Side-chain recognition between a minibinder and NusB

The target was the transcription antitermination factor NusB from Acinetobacter.

Target sequence: MKQFPRPSTDLNLRAQVVSTLLKVQQGQSLSGILHQQLNDIPDRDRALFHELVLGTLRQWFALKAITLPLLTKPLNNETVESCLYLGLYQVLCTRIPAHAAISETVTATKQLGFHALSGIVNAILRRATRETDAFQSQLQQAHGLPSWLYKRLKKDWPAQLDDLCQQLKHTAPLTLRINQRQI

Starting binder sequence: MTEDERQELKELIERLKNDKKKSKEIAQEDKIKIIFHLAKGSEKDMDEEDLKLVLKFLKVVSNL

Every structure and outcome described here was predicted by computation, and none was measured.

The first mutant, p.Leu58Gly/p.Lys59Val, was expected to reduce affinity greatly relative to the starting design, which remained the template. In binder helix 3, Leu58 had rested against target Leu164 and Leu168, while Lys59 only grazed Leu164. The mutant could not be placed reliably on NusB. Glycine removes a nonpolar side chain and destabilizes helices, a plausible cause, although valine may have contributed.

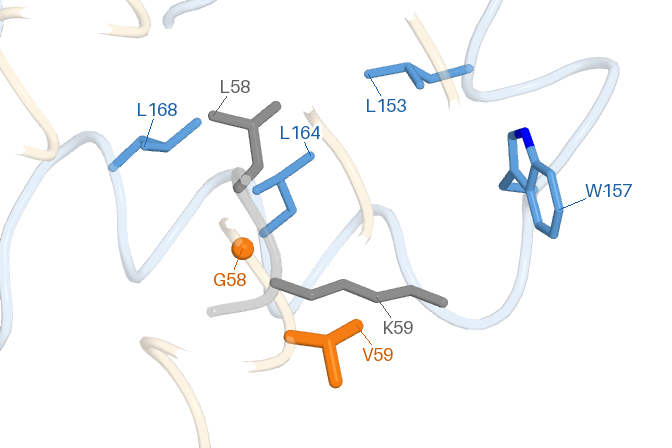
The p.Leu58Gly/p.Lys59Val sites near target Leu164 and Leu168, with old side chains in gray, new ones in orange and target residues in blue. The close-ups each come from a single predicted structure, whose polar contacts are dashed; the discussion ignores those that don't recur across predictions.

The calculation strongly disfavored p.Leu55Ala/p.Val61Leu. Also in helix 3, binder Leu55 had packed against target Trp157, and binder Val61 had lightly brushed target Leu168. No dependable complex emerged. Alanine may have been too short to cover the tryptophan ring, but the two mutations were not separated.

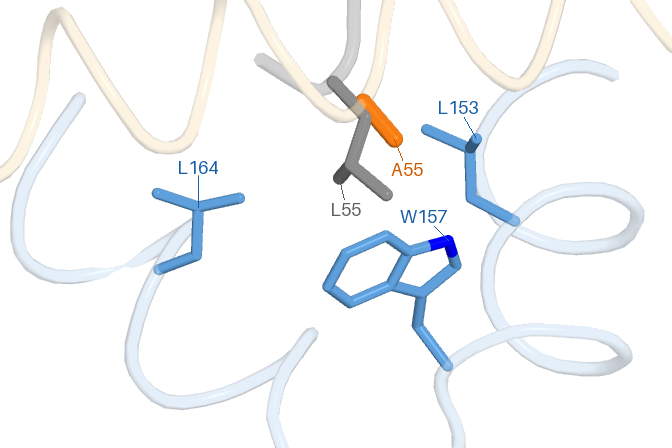
The p.Leu55Ala site with target Leu153, Trp157 and Leu164.

The mutation p.Gln28Leu, in helix 2, was expected to enhance affinity and entered the template. Glutamine had scarcely reached target Arg58, whereas leucine lay against both Arg58 and Leu54. A nonpolar side chain presumably suited the target leucine and the hydrocarbon stem of the arginine. Elsewhere, binder Glu43 gained a salt bridge to target Arg152, while binder Ile32 lost contact with target Leu30 and Leu54.

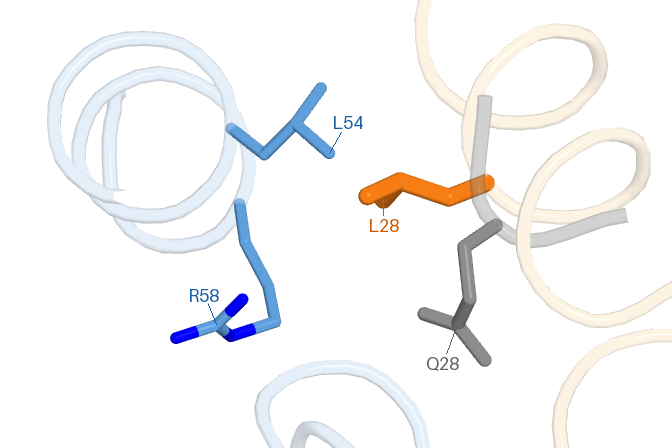
The p.Gln28Leu site with target Leu54 and Arg58.

For p.Lys40Arg/p.Leu64Phe, a large reduction in affinity was expected. Binder Lys40, in helix 2, had hydrogen-bonded to the backbone of target Gln25, and the binder's terminal Leu64 had no stable partner. The mutant's position on NusB was uncertain, and the old contacts did not explain why.

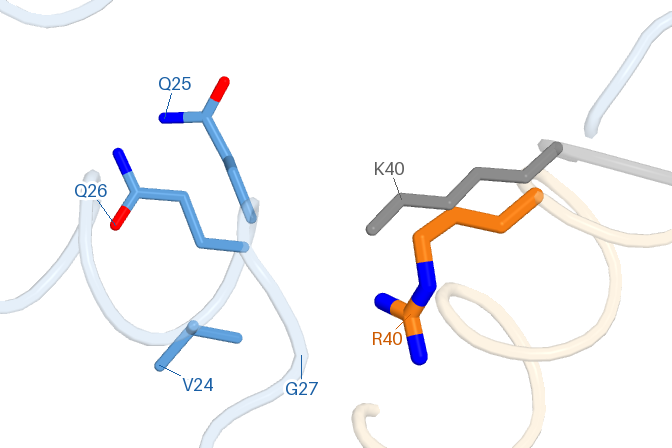
The p.Lys40Arg site with target Val24, Gln25 and Gly27.

The mutant p.Lys33Asp/p.Phe36His/p.Leu51Met/p.Leu55Phe was favored by the calculation and became the template. In binder helix 2, Lys33 had made no lasting contact, but aspartate hydrogen-bonded to target Ser29 and Ser31 and to the backbone of Leu30 and Ser31. Binder His36 kept the phenylalanine's packing against target Trp60 and Phe61 while adding hydrogen bonds to Gln25 and the Leu57 backbone.

In binder helix 3, Met51 retained target Arg152 and Trp157 and added Leu153, while Phe55 extended from Trp157 to Leu153, Gln160 and Leu164. Better polar pairing on one helix and fuller packing on the other could both have helped, and no single mutation could be credited.

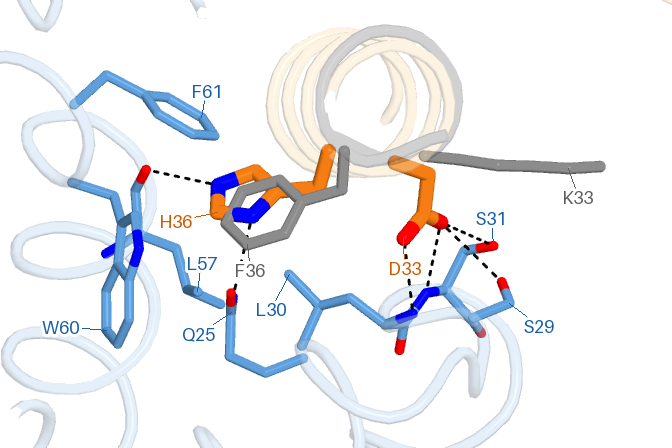
The p.Lys33Asp and p.Phe36His sites with target Gln25, Ser29, Ser31, Trp60 and Phe61.

Expected affinity was essentially unchanged by p.Met51Phe/p.Ser62Thr, and the template was kept. At binder position 51, phenylalanine gained target Trp148 and Leu149 but gave up Trp157. Near the end of helix 3, threonine replaced serine's hydrogen bond to target Gln167 with packing against Leu164 and Gln167, and still touched Leu168. These exchanges may have balanced out.

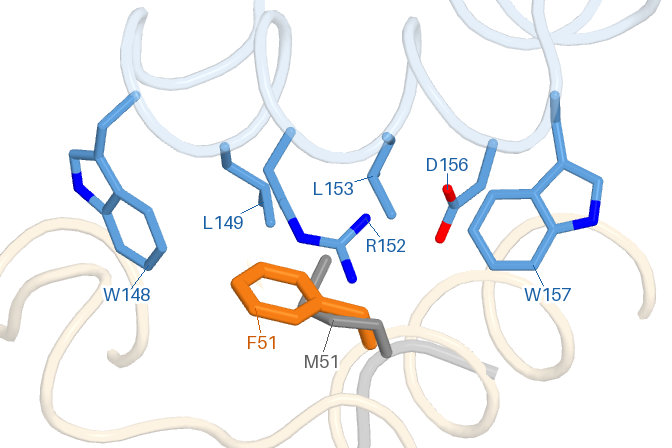
The p.Met51Phe site with target Trp148, Leu149, Arg152, Leu153 and Trp157.

The pair p.Ala39Lys/p.Glu43Arg was heavily disfavored by the calculation. Binder Ala39, in helix 2, had fitted against target Phe61 and Pro146; lysine lost Pro146 and hydrogen-bonded to Gln25. In the following binder loop, Glu43 had packed against target Trp148 and paired with Arg152, but arginine held neither. A long charged chain at a nonpolar site and a positive charge facing Arg152 were both plausible liabilities.

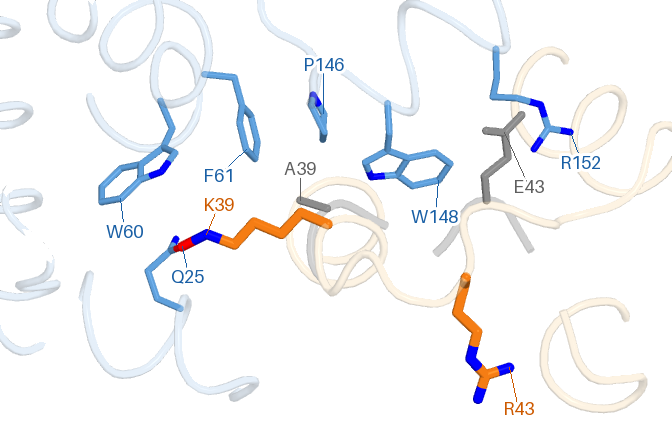
The p.Ala39Lys/p.Glu43Arg sites with target Gln25, Phe61, Pro146, Trp148 and Arg152.

Applied to the current template, p.Lys40Arg/p.Leu64Phe was expected to enhance affinity, and both mutations were carried forward. Binder Arg40 preserved the hydrogen bond that lysine now made to the backbone of target Val24, and packed against Gly27 instead of Gln25. Binder Phe64 found no regular partner. These small differences hardly explained the gain, but the contrast with the earlier attempt showed that a predicted effect could depend on the surrounding sequence.

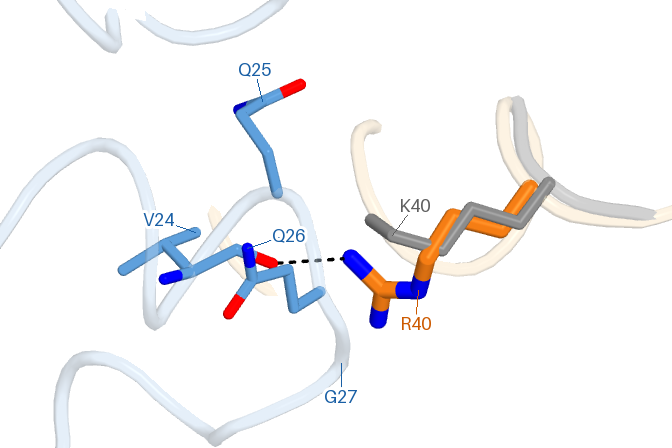
The p.Lys40Arg site with target Val24, Gln25 and Gly27.

With p.Leu28Ile/p.Phe55Leu, affinity was expected to fall sharply. Binder Ile28 touched target Leu54 and Arg58, as leucine had. Binder Leu55, however, reached only target Trp157, giving up the ring's contacts with Leu153, Gln160 and Leu164. Poorer coverage of this largely nonpolar patch was the more visible loss, though isoleucine could have shared responsibility.

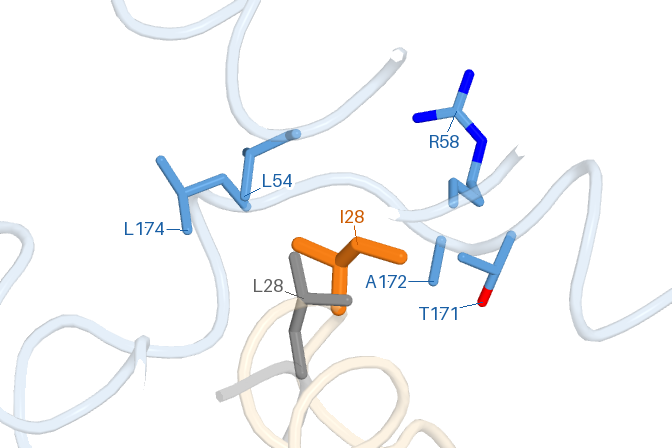
The p.Leu28Ile site with target Leu54 and Arg58.

The calculation also weighed p.Arg40Gln/p.Leu58Asn and strongly disfavored it. Binder Arg40 had engaged the target's Val24 backbone and Gly27, and binder Leu58 had leaned on target Leu168. No convincing binding arrangement was found. Glutamine shortened one side chain and removed its charge, while asparagine put a polar amide at a nonpolar site; either might have been costly.

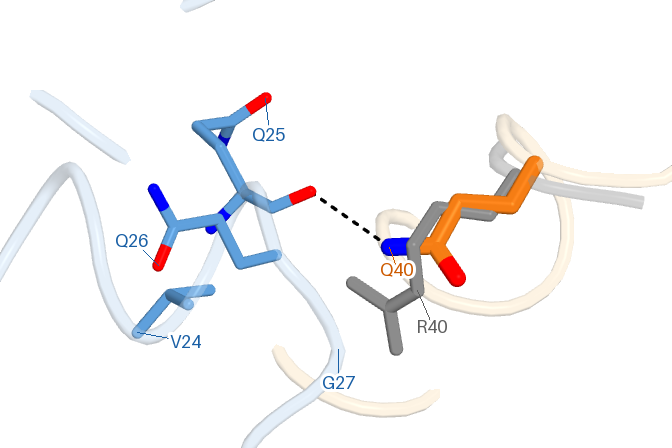
The p.Arg40Gln site with target Val24, Gln25 and Gly27.

The mutant p.Glu43Pro/p.Ser62Ala was expected to reduce affinity. Proline in the binder loop kept target Trp148 but exchanged the Arg152 salt bridge for a backbone hydrogen bond. Binder Ala62 retained target Leu168 and lost the hydrogen bond to Gln167. Since the threonine mutant had lacked that bond without a net penalty, the missing salt bridge seemed the likelier cause.

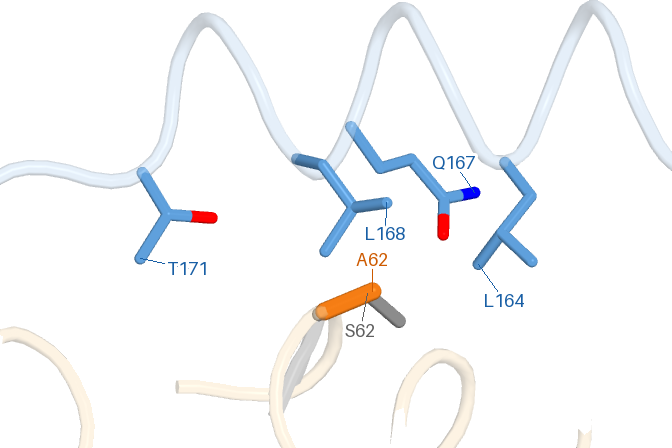
The p.Ser62Ala site with target Leu164, Gln167 and Leu168.

A steep drop in affinity was expected for p.Asp4Lys/p.His36Phe/p.Glu43Pro/p.Lys52Glu. Binder position 4, in helix 1, stayed clear of the target, and position 52, in helix 3, touched target Trp157 with either charge. Binder Phe36 packed against target Val24, Leu57, Trp60 and Phe61 but could not make histidine's hydrogen bonds, and binder Pro43 again lacked the salt bridge. These polar losses may have compounded, although the charge reversals could also have mattered.

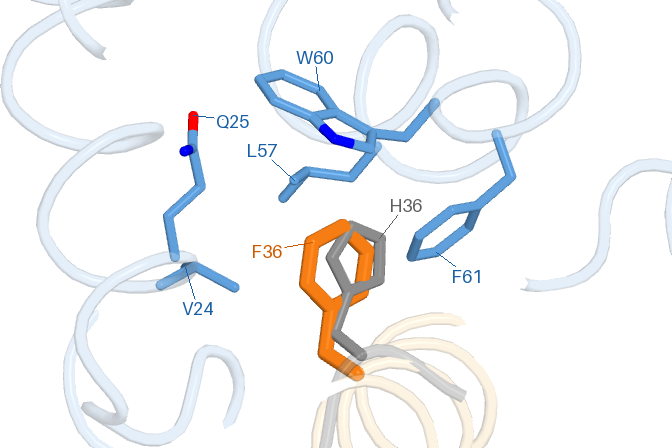
The p.His36Phe site with target Val24, Gln25, Leu57, Trp60 and Phe61.

The calculation neither favored nor disfavored p.Asp33Gln/p.Glu48Asn, so the template stood. Of aspartate's hydrogen bonds, binder Gln33 kept only that to the backbone of target Leu30. In binder helix 3, Asn48 hydrogen-bonded to target Arg152, which glutamate had merely skimmed. Either this gain offset the loss, or the full aspartate network was not essential.

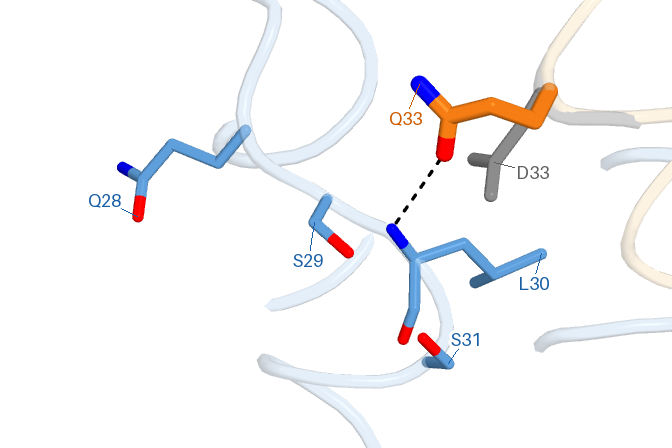
The p.Asp33Gln site with target Ser29, Leu30 and Ser31.

Reduced affinity was expected from p.Leu28Ile/p.Ala39Asp. This time binder Ile28 did not maintain contact with target Leu54 or Arg58. Binder Asp39 still lay against target Phe61 and Pro146, neither of which could compensate for its charge. The cost of stripping water from a carboxylate, the lost packing, or both could account for the result.

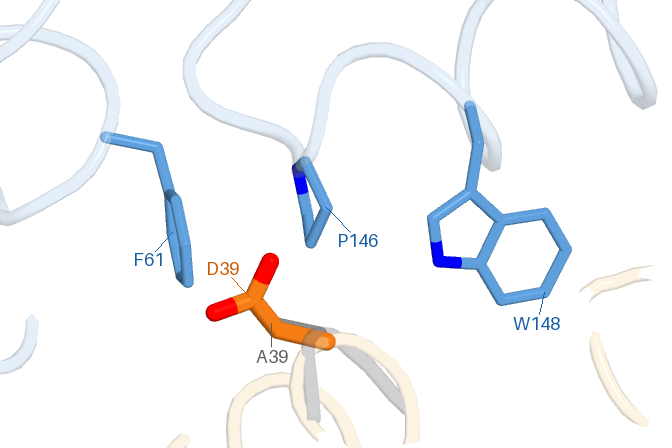
The p.Ala39Asp site with target Phe61, Pro146 and Trp148.

The combination p.Met46Gln/p.Leu58Ile was strongly disfavored by the calculation. In the binder loop, glutamine touched target Trp148 as methionine had. Binder Ile58 added target Leu153, Trp157 and Leu164 to Leu168, yet the salt bridge from binder Glu43 to target Arg152 disappeared. Broader contact was thus no guarantee of improvement. Isoleucine's branching near the backbone may have altered the seating of helix 3, or glutamine may have suited the tryptophan less well.

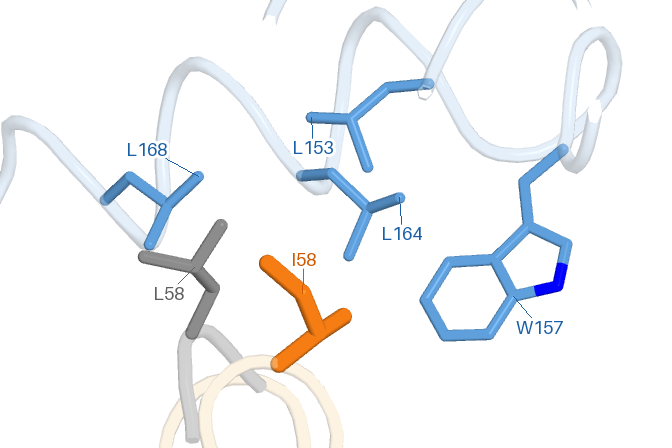
The p.Leu58Ile site with target Leu153, Trp157, Leu164 and Leu168.

Introducing p.Asp33Phe/p.Met46Asn was expected to reduce affinity substantially. Binder Phe33 lost the hydrogen bonds to target Ser29, Leu30 and Ser31, and binder Asn46 no longer held target Trp148. The binder shifted, and its Arg40 lost the bond to the target's Val24 backbone. Releasing two separate attachment points probably loosened the whole arrangement.

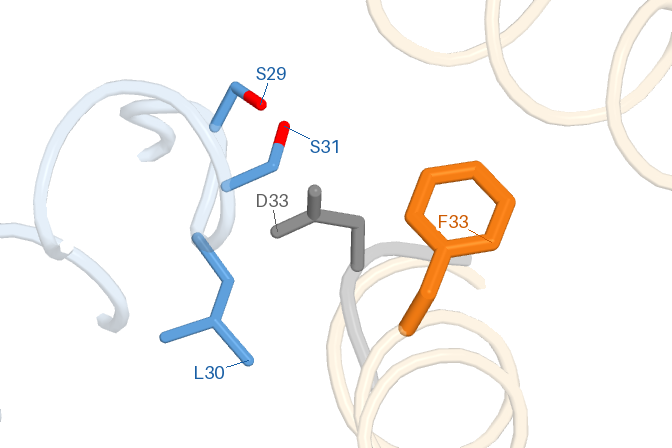
The p.Asp33Phe site with target Ser29, Leu30 and Ser31.

The calculation favored p.Glu29Ile/p.Ser62Ala, which became the template. In binder helix 2, Glu29 had only skirted target Leu30, Ser31, Leu34 and Leu54, whereas isoleucine settled against Leu30 and Ser31. Binder Glu25 gained packing against target Leu54, while binder Asp33 lost its bond to target Ser29. Binder Ala62 again kept Leu168 without Gln167. Replacing a charge beside target leucines plausibly helped, although neither mutation was tested alone.

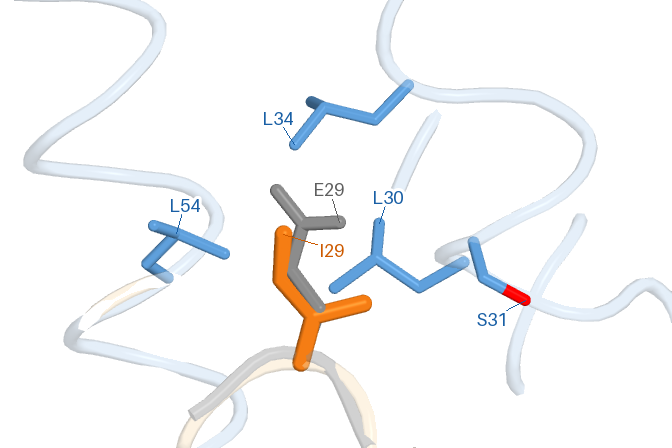
The p.Glu29Ile site with target Leu30, Ser31, Leu34 and Leu54.

This mutant was the best design overall, with a confidently modelled interface and a predicted affinity far above that of the starting design. It carried p.Gln28Leu/p.Glu29Ile/p.Lys33Asp/p.Phe36His/p.Lys40Arg/p.Leu51Met/p.Leu55Phe/p.Ser62Ala/p.Leu64Phe.

Final binder sequence: MTEDERQELKELIERLKNDKKKSKEIALIDKIDIIHHLARGSEKDMDEEDMKLVFKFLKVVANF

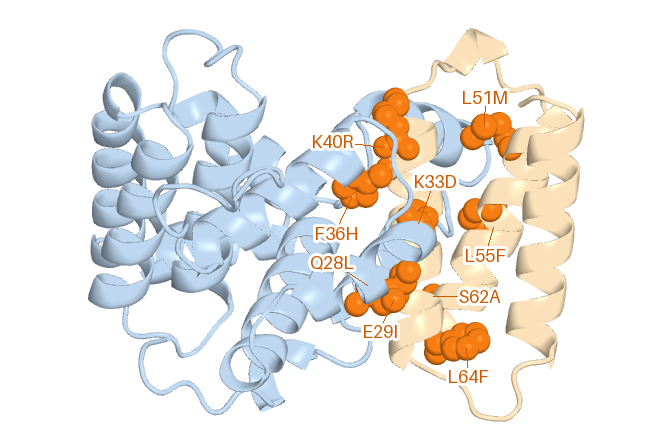
The final complex, with NusB in pale blue, the binder in pale orange and side chains that differ from the start as orange spheres.

The predictions favored a binder that engaged NusB through two helices and their connecting loop. On helix 2, they favored nonpolar Leu28 and Ile29 beside the unchanged Ile32, together covering target Leu30, Leu54, Leu57 and Arg58. Only Leu28 was established by an isolated mutation. Binder position 33 suited a hydrogen-bonding aspartate or glutamine near target Leu30 and Ser31. At position 36, histidine combined ring packing against target Trp60 and Phe61 with polar bonds. Small, uncharged Ala39 suited target Phe61 and Pro146, and binder Arg40 reached the target's Val24 backbone, though its benefit depended on context.

In the loop, the predictions favored an acidic residue at binder position 43 opposite target Arg152, and methionine at 46 against target Trp148. On helix 3, they favored methionine or phenylalanine at 51, phenylalanine at 55 and leucine at 58, covering target Leu153, Trp157, Leu164 and Leu168. Binder position 62 did not require a hydrogen bond.

The substitutions to avoid, each seen only alongside other mutations, were isoleucine at binder position 28, phenylalanine at 33, a charge at 39, loss of the acid at 43, polar amides at 46, smaller side chains at 55, and glycine, asparagine or isoleucine at 58.